Designing a minibinder against transketolase

The target was a transketolase from the Terrabacteria group, possibly a single domain of the enzyme. Its site was a largely helical surface bordered by strands and loops.

Target sequence: MRNHVIDELMNLASKDKRAFLVTADLGYNVIEKFRDAFPDRYLNVGIAEQNMCSVAAGLGMEGYMVFTYSIGNFPTLRGIEQIRNNICYHNANVKILSVGGGFAYGDLGMTHHATEDIAMMRALPNMKVYVPSDEVDAVACFKEVVSFDGPAFIRMARGKEAVFHEQNDIINPSKLQRYTSVGKDINIITCGTLLGEGKKLQKMFENKGVSTGVFSVLRVKPLCNDEIKELALNSKLVITMEEHNVVGGFGGAVAEALSEIEEKHAVLYRAGLQDTYTSKIGNQDFLRDYYEMNAEKVFAHVMENYEL

Starting design: MPKRVYDEEELRELLRKAYRIVVRRLLKKLRDGDSSLNEKLIKRVDAISAAFNLYNYDELERFVEEHS

Predicted complex (target, then binder):
Amino acid sequence: MRNHVIDELMNLASKDKRAFLVTADLGYNVIEKFRDAFPDRYLNVGIAEQNMCSVAAGLGMEGYMVFTYSIGNFPTLRGIEQIRNNICYHNANVKILSVGGGFAYGDLGMTHHATEDIAMMRALPNMKVYVPSDEVDAVACFKEVVSFDGPAFIRMARGKEAVFHEQNDIINPSKLQRYTSVGKDINIITCGTLLGEGKKLQKMFENKGVSTGVFSVLRVKPLCNDEIKELALNSKLVITMEEHNVVGGFGGAVAEALSEIEEKHAVLYRAGLQDTYTSKIGNQDFLRDYYEMNAEKVFAHVMENYEL
Amino acid sequence: MPKRVYDEEELRELLRKAYRIVVRRLLKKLRDGDSSLNEKLIKRVDAISAAFNLYNYDELERFVEEHS
Repeated sequence: MRNHVIDELMNLASKDKRAFLVTADLGYNVIEKFRDAFPDRYLNVGIAEQNMCSVAAGLGMEGYMVFTYSIGNFPTLRGIEQIRNNICYHNANVKILSVGGGFAYGDLGMTHHATEDIAMMRALPNMKVYVPSDEVDAVACFKEVVSFDGPAFIRMARGKEAVFHEQNDIINPSKLQRYTSVGKDINIITCGTLLGEGKKLQKMFENKGVSTGVFSVLRVKPLCNDEIKELALNSKLVITMEEHNVVGGFGGAVAEALSEIEEKHAVLYRAGLQDTYTSKIGNQDFLRDYYEMNAEKVFAHVMENYEL
Repeated sequence: MPKRVYDEEELRELLRKAYRIVVRRLLKKLRDGDSSLNEKLIKRVDAISAAFNLYNYDELERFVEEHS
């Protein structure tokens, strides 16, 4: 995922002199090709994501399309004041590229578990929030954020995630991504790289005779509210799946959309981190299982707690 | 504390003008092939952000006037 987005940034910069990259001493083995090709449109500010965001805001106000790059929680948490006050308040043309959302750096422990970044970004006026599921989705999200002036956030995996799309698929990030028809009993909506677990979960329910759809969201803000409401109006249960705190996350955005429905509609179960800091260290698969957001744990929870 | 009342448009323009002064100097160094980062210029961007975020708008106005 990461390398595909950087290749698109390289292609953009070859055609558009507005493209500018700012880093905070991170991006080893990733950013060097941009720096070497476009030295007058690259700046490393040192280990200072706050300063990275301030410099990016100033460059944006000079007419650049500015990309910031960092890992884990650093591209958001360390600069949140500058993102809010200096980027979003001014609607500056700054695109925040984050690598390693959720548990992608699981082995590095809680300081590198980016489990609140979606909540922080979706709370900010003018910010658009993108969480691609695979490398094809990530390229489509990148092309969309280039198409407009203003702040955007793209939450990327590190790499080696499953690829669900053909390389030539036409993807509209603003639309609900549909992998099945609408389920009559359950509709599963995934955010990010949990799409593989969502697809396994859909098959597990179908094997029990439960009519189940599976979908993903690429653009969390603005959310595809009408399509989300369609799923809830036509089923008994909506399941959201996210590698993030369920408080303020993607499931929270879905809950906000469902709260606008006056008619009888599906109950919502939000699968993800259940409003706790992580205390375990391990790879992504271990942490997904321990914190009960994989297909097996979500299936067991639903079968125990919901009548279908 | 601000010594006078600012409206939202005045505050946005004040920050934009202050940033422009430093950022244009940074861009010139990059265009001239100066591979060294001027830490002083980068730190001044932070000081501009801090002055705005801490409501020290008089400092920003003086900075803009001195470099206009």

The 68-residue binder laid helix 1 along the target's Phe20, Gly58, Leu59, Met61, Glu62, Tyr89 and His90, and helix 2 against its Asn51, Ser54, Val55 and Asn85. All structures and effects on binding were computed with a model, not measured. Each variant introduced substitutions into the best binder so far, the template, and was compared with it.

1. R12K/V23I/N53S ranked better than the starting design and became the template. In helix 1, Ile23 kept valine's contacts with the target's Gly58 and Leu59 and exchanged Glu62 for Val55, plausibly filling a nonpolar patch more fully. Lys12 still lay against the target's Tyr89 and His90, without arginine's backbone hydrogen bond. In helix 2, Ser53 hydrogen-bonded to the target's Glu81 and Asn85, where asparagine had bonded to Asn85 and Asn86.

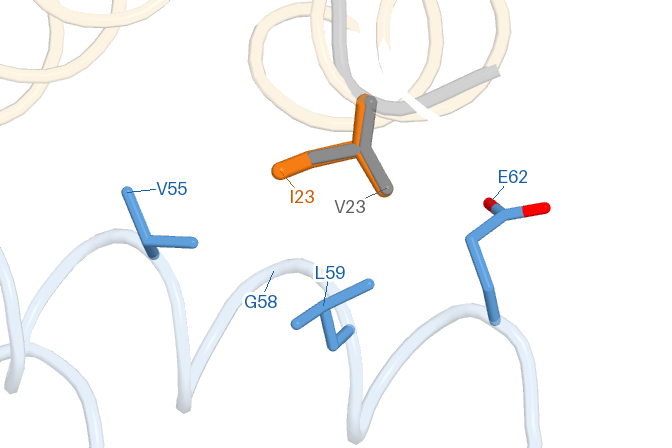
V23I beside the target's Val55, Gly58, Leu59 and Glu62, with the old side chain gray, the new one orange and target residues blue, as in all close-ups. Throughout, dashed lines are the polar contacts of just the one model drawn; the discussion ignores those that don't recur across predictions.

2. R20D/R31G/I42V/F52M ranked far worse, and the model could not place the binder reliably. Aspartate replaced an arginine that had formed a salt bridge with the target's Glu62, possibly turning attraction into repulsion. Binder Phe52 had rested on the target's Asn85 and Tyr89, and Ile42 on its Asn51, while Arg31 had no regular partner. The cause could not be singled out.

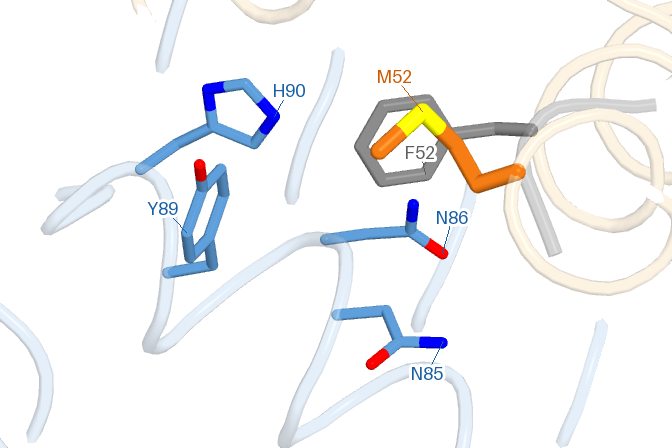
F52M with the target's Asn85, Asn86, Tyr89 and His90.

3. K12R/R20Q/I23F also ranked far lower, with no dependable binding mode. Arg12 merely restored the starting residue, making the other substitutions likelier causes. Gln20 could not form the salt bridge to the target's Glu62, and Phe23 may have been too bulky for the space over its Val55, Gly58 and Leu59.

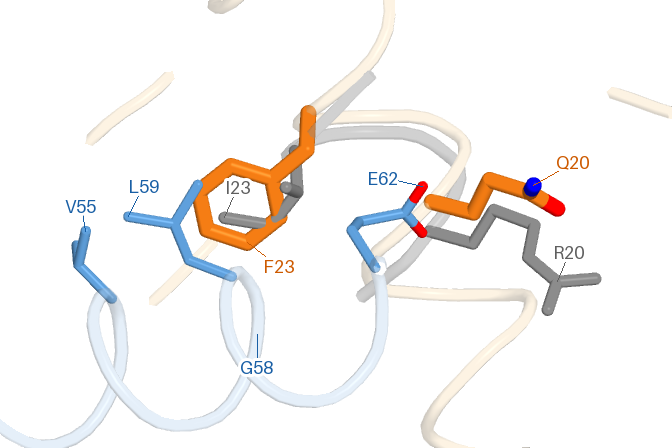
I23F and R20Q with the target's Val55, Gly58, Leu59 and Glu62.

4. Y19F/S36V/I42L was predicted to improve binding and became the template. Phe19 gave up tyrosine's hydrogen bond to the target's Asn86 but kept the ring against Gly58, Met61 and Asn86, so the hydroxyl appeared dispensable. Leu42 retained the backbone hydrogen bond to the target's Asn51 and shifted its packing from that residue to the target's Val45, a better chemical match. Loop position 36 made no consistent contact before or after.

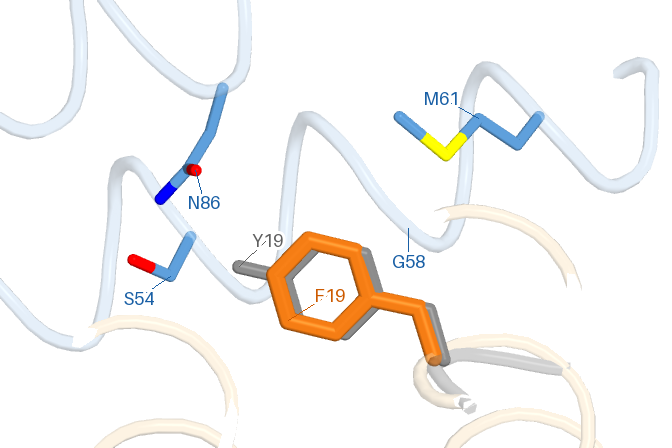
Y19F with the target's Ser54, Gly58, Met61 and Asn86.

5. K12E/L37I/S49D ranked worse. Glu12 and Ile37 kept their predecessors' partners, and Asp49 added a hydrogen bond to the target's Gln82 alongside the one to Asn86. However, binder Phe19 lost the target's Gly58, and Phe52 lost its Asn85 and Tyr89. A larger, charged residue at position 49 may have unsettled the neighbouring rings.

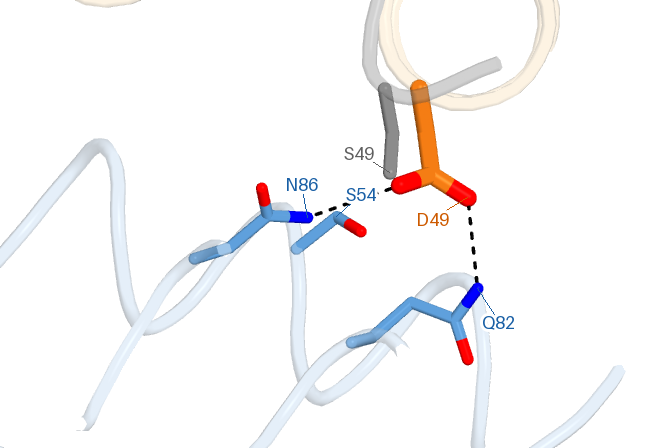
S49D with the target's Ser54, Gln82 and Asn86.

6. A18G/R20H/L37A/Y55G ranked far better and was carried forward. His20 replaced the salt bridge to the target's Glu62 with a hydrogen bond and direct packing, while Ala37 only grazed the Leu43 on which leucine had rested. Binder positions 18 and 55 had no lasting contacts. Elsewhere, binder Leu15 reached the target's Asn86 and Ser49 bonded to its Ser54, while Arg24 let go of Glu62 and Glu8 drew back from Tyr89. The binder may have settled differently, but these contacts did not readily explain so large a gain.

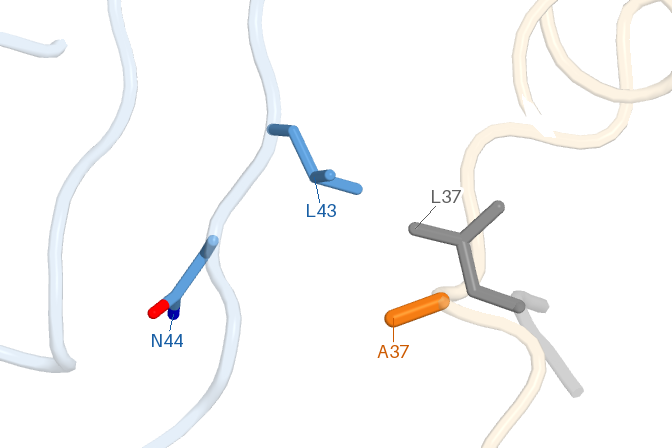
L37A with the target's Leu43 and Asn44.

7. L26I/L30I/V45I left the ranking about level, and the template was kept. In the binder, Ile30 moved from the target's Phe20 to its Asp40 and Leu43, Ile26 just brushed Leu43, and Ile45 covered the target's Ser54 and Val55 as valine had. These positions seemed to tolerate exchanges among similar aliphatic residues.

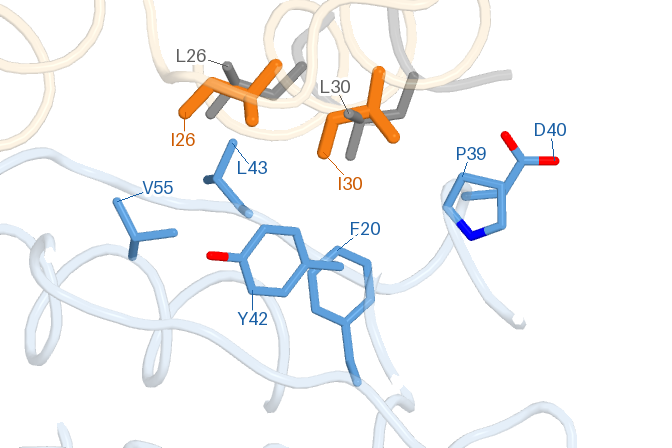
L30I and L26I with the target's Phe20, Pro39, Asp40, Tyr42, Leu43 and Val55.

8. R16E/I23V/L27V/L42K was expected to be a much weaker binder. Val23 lost the target's Val55 and Glu62, and Val27 lost its Phe20 and Leu59, keeping only Tyr64. Lys42 held the backbone bond to the target's Asn51 but no longer packed there or on its Val45. Glu16 still touched the target's Met61, though it brought a negative charge near Glu62. The widespread loss of nonpolar packing was a likely cause.

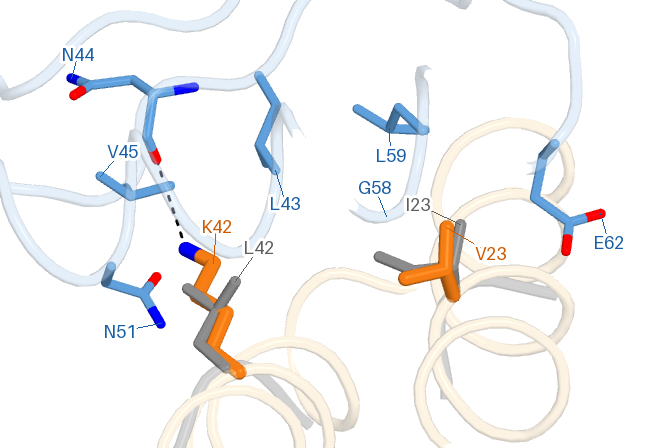
I23V and L42K with the target's Leu43, Asn44, Val45, Asn51, Gly58, Leu59 and Glu62.

9. E8A/R16F/F19K/F52W ranked far below the template. Lys19 hydrogen-bonded to the target's Ser54 and stayed over Gly58, but abandoned Met61 and Asn86. Burying a charge in place of a ring probably cost more than the new bonds returned. Phe16 kept the target's Met61 and Trp52 its Tyr89 and His90, while position 8 remained marginal.

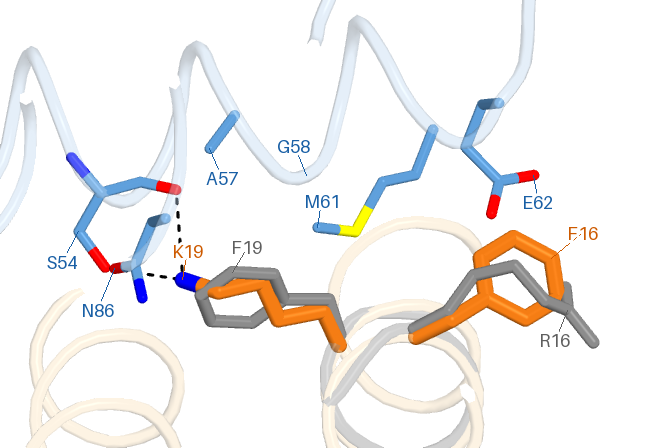
F19K and R16F with the target's Ser54, Ala57, Gly58, Met61, Glu62 and Asn86.

10. R16W/H20N/S49Q/F52E ranked far worse and yielded no convincing complex. Every replaced residue had touched the target: Arg16 at Met61, His20 at Glu62, Ser49 at Ser54 and Asn86, and Phe52 at Tyr89 and His90. Crowding at position 49 and exchanging a ring for a charge at 52 were both plausible liabilities.

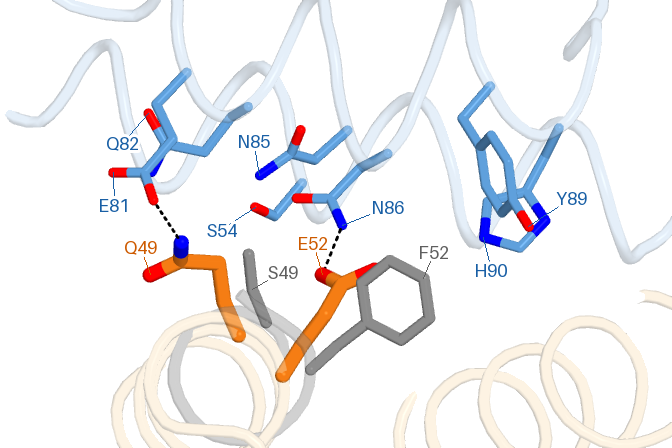
S49Q and F52E with the target's Ser54, Glu81, Gln82, Asn85, Asn86, Tyr89 and His90.

11. K12N/L27M/D46S was predicted to impair binding greatly. Asn12 gained a hydrogen bond to the target's His90 but no longer reached Tyr89. Met27 kept the target's Phe20 and Leu59 and lost Tyr64, suggesting that shape mattered there as well as hydrophobicity. Ser46 preserved aspartate's hydrogen bond to the target's Asn51, without its packing.

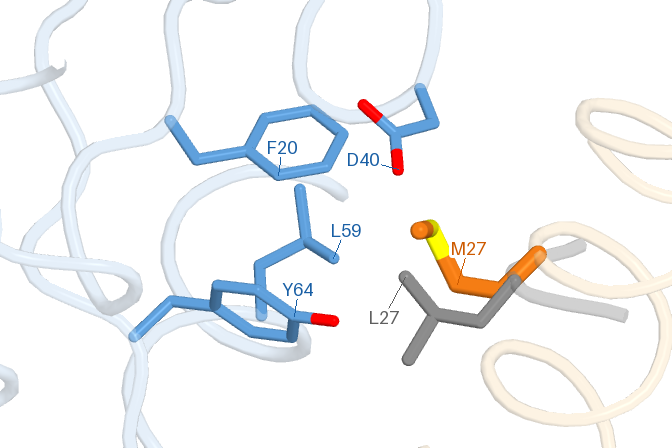
L27M with the target's Phe20, Asp40, Leu59 and Tyr64.

12. With L15F/L27Q/L30E, the design ranked far lower. Gln27 hydrogen-bonded to the target's Tyr64 and still touched Leu59, but both it and Glu30 lost the target's Phe20, with Glu30 shifting to Leu43. Polar groups probably suited this nonpolar patch poorly. Phe15 added the target's Met61 to leucine's contacts with Asn86 and His90, while binder Ser49 lost its bond to Ser54.

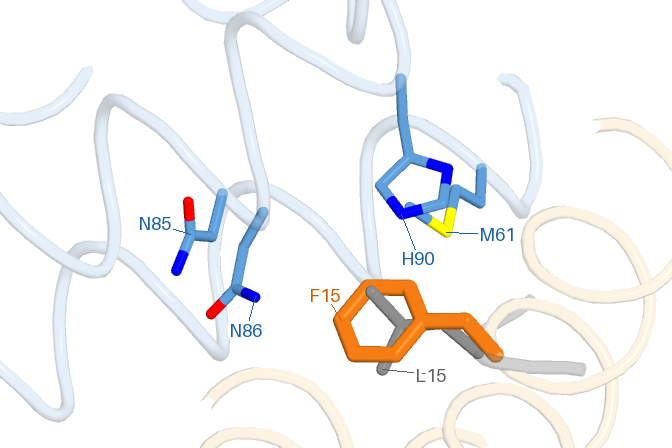
L15F with the target's Met61, Asn85, Asn86 and His90.

13. P2I/L11A/V22I/D46S made essentially no difference to the ranking and was not adopted. Binder positions 2 and 22 stayed clear of the target, Ala11 gave up a faint contact with its Tyr89 and His90, and binder Glu8 picked up Tyr89. Ser46 again kept only the hydrogen bond to the target's Asn51. Its tolerance here pointed to K12N or L27M as the likelier problem in variant 11.

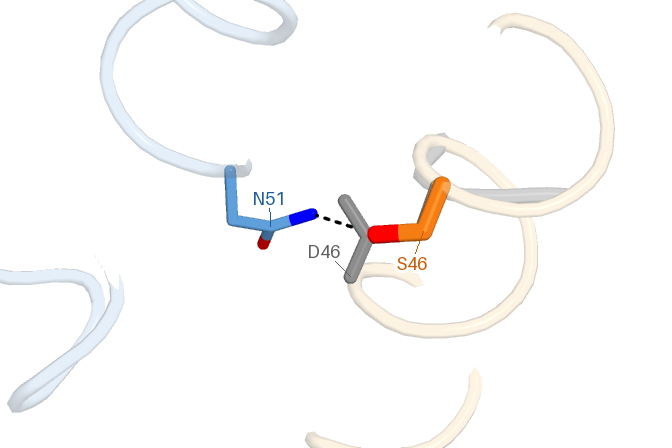
D46S with the target's Asn51.

14. K12R/L27H/L42F ranked far worse. His27 retained only the target's Tyr64, leaving Phe20 and Leu59. By contrast, Arg12 regained its hydrogen bond to the backbone of the target's Tyr89, and Phe42 packed on the target's Leu43 and Val45 while keeping the backbone bond to Asn51. Losing the binder's Leu27 was the clearest defect, although the larger ring at 42 may have contributed.

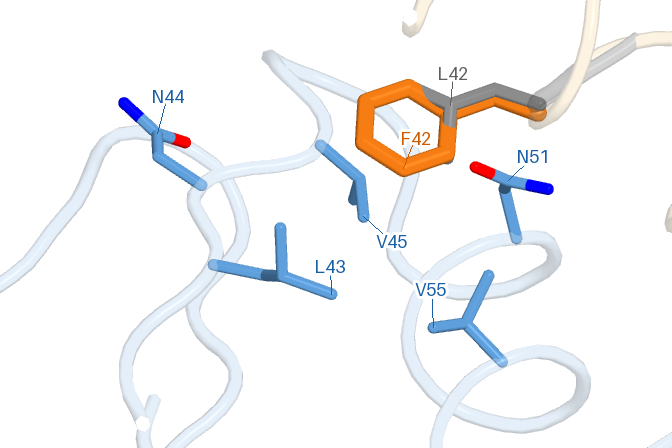
L42F with the target's Leu43, Asn44, Val45, Asn51 and Val55.

15. E8V/K12L/L15E ranked about the same as the template, which stayed in place. Val8 settled against the target's Tyr89, and Leu12 covered Tyr89 and His90 as lysine had, although binder Phe52 lost Tyr89. Glu15 exchanged leucine's packing on the target's Asn86 and His90 for hydrogen bonds to both. This end of the site apparently accepted either kind of interaction, and did not require a positive charge at position 12.

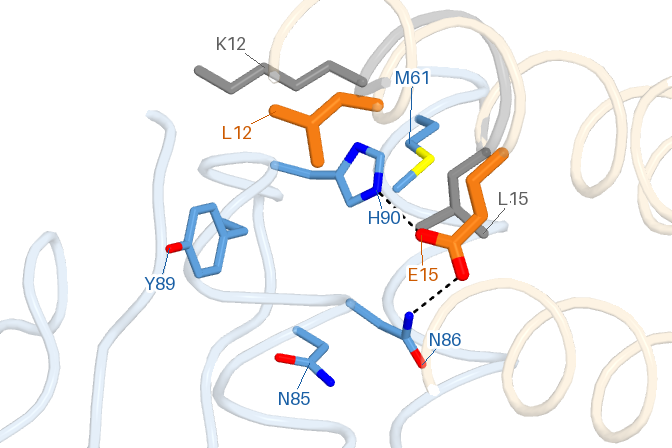
L15E and K12L with the target's Met61, Asn85, Asn86, Tyr89 and His90.

16. For L15V/F19H/L42F, the prediction was much weaker binding. Val15 and His19 both lost the target's Asn86, though each touched its Met61. Phe42 spread across the target's Leu43, Asn44 and Val45, while binder Ile23 lost the target's Val55. The added contacts at the edge may have come at the expense of the central fit.

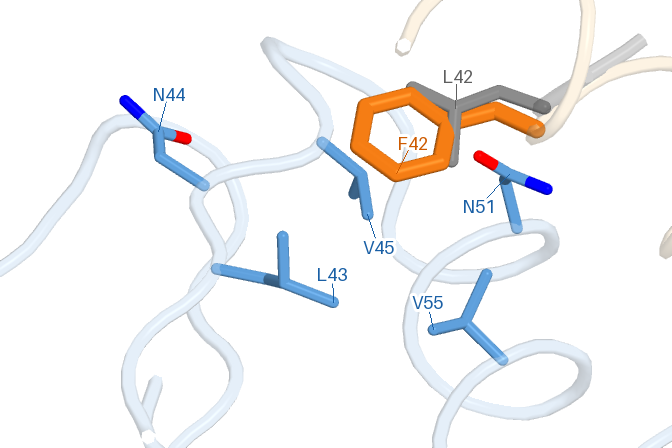
L42F with the target's Leu43, Asn44, Val45, Asn51 and Val55.

17. K12W/I23Q/D46N ranked far lower. Gln23 hydrogen-bonded to the backbone of the target's Val55 and stayed on Gly58 and Leu59, but lost isoleucine's packing on Val55 and Glu62. An amide was probably costly to bury there. Trp12 kept the target's His90 without Tyr89, and binder Leu15 lost its contact with Asn86. Asn46 met the target's Asn51 just as aspartate had.

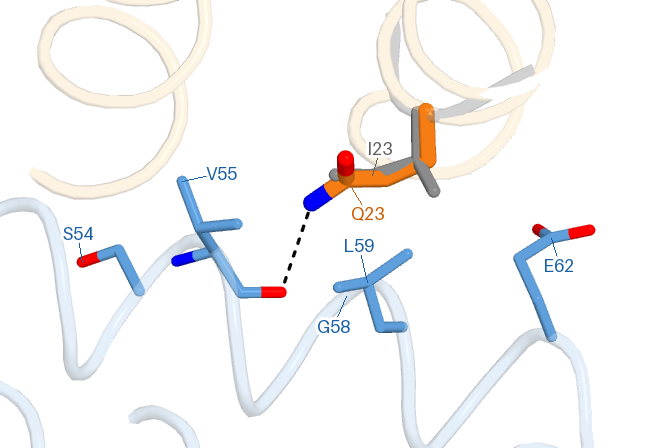
I23Q with the target's Ser54, Val55, Gly58, Leu59 and Glu62.

The best design was variant 6, which carried R12K/A18G/Y19F/R20H/V23I/S36V/L37A/I42L/N53S/Y55G. It ranked far better than the starting design, and its interface was predicted with confidence.

Final design: MPKRVYDEEELKELLRKGFHIVIRRLLKKLRDGDSVANEKLLKRVDAISAAFSLGNYDELERFVEEHS

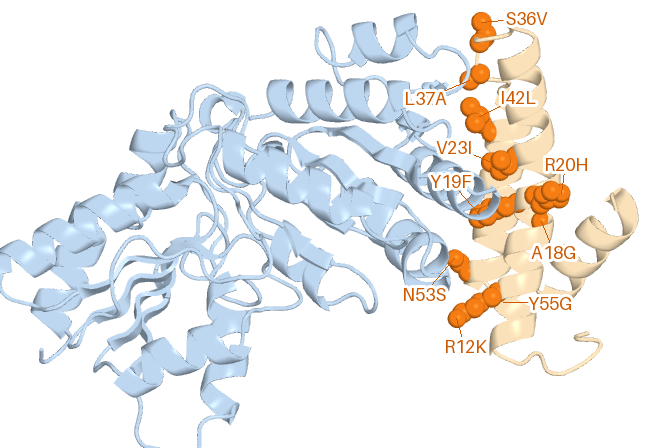
The final complex, with the target pale blue, the binder pale orange and side chains that differ from the start as orange spheres.

Because substitutions always came in groups, the preferences at individual positions remained inferences. Above all, the predictions favored a close-fitting nonpolar face on helix 1: Phe19 over the target's Gly58, Met61 and Asn86, Ile23 over its Val55, Gly58 and Leu59, and Leu27 against its Phe20, Leu59 and Tyr64. Every variant that replaced one of these ranked far worse, even when it gained hydrogen bonds. Beside this face, they favored the binder's Arg16 on the target's Met61, and histidine or arginine at position 20 facing Glu62.

On helix 2, the predictions favored Leu42 against the target's Val45, Phe52 against its Tyr89 and His90, and small hydrogen-bonding serines at 49 and 53 toward its Ser54, Asn85 and Asn86. There was more latitude elsewhere in the binder: leucine or isoleucine at 30, valine or isoleucine at 45, aspartate or serine at 46, lysine or leucine reaching both Tyr89 and His90 from 12, and leucine or glutamate at 15. The changes to avoid, by these predictions, were polar or charged groups in the nonpolar face, smaller residues at 23 and 27, and extra bulk at 23, 42 and 49.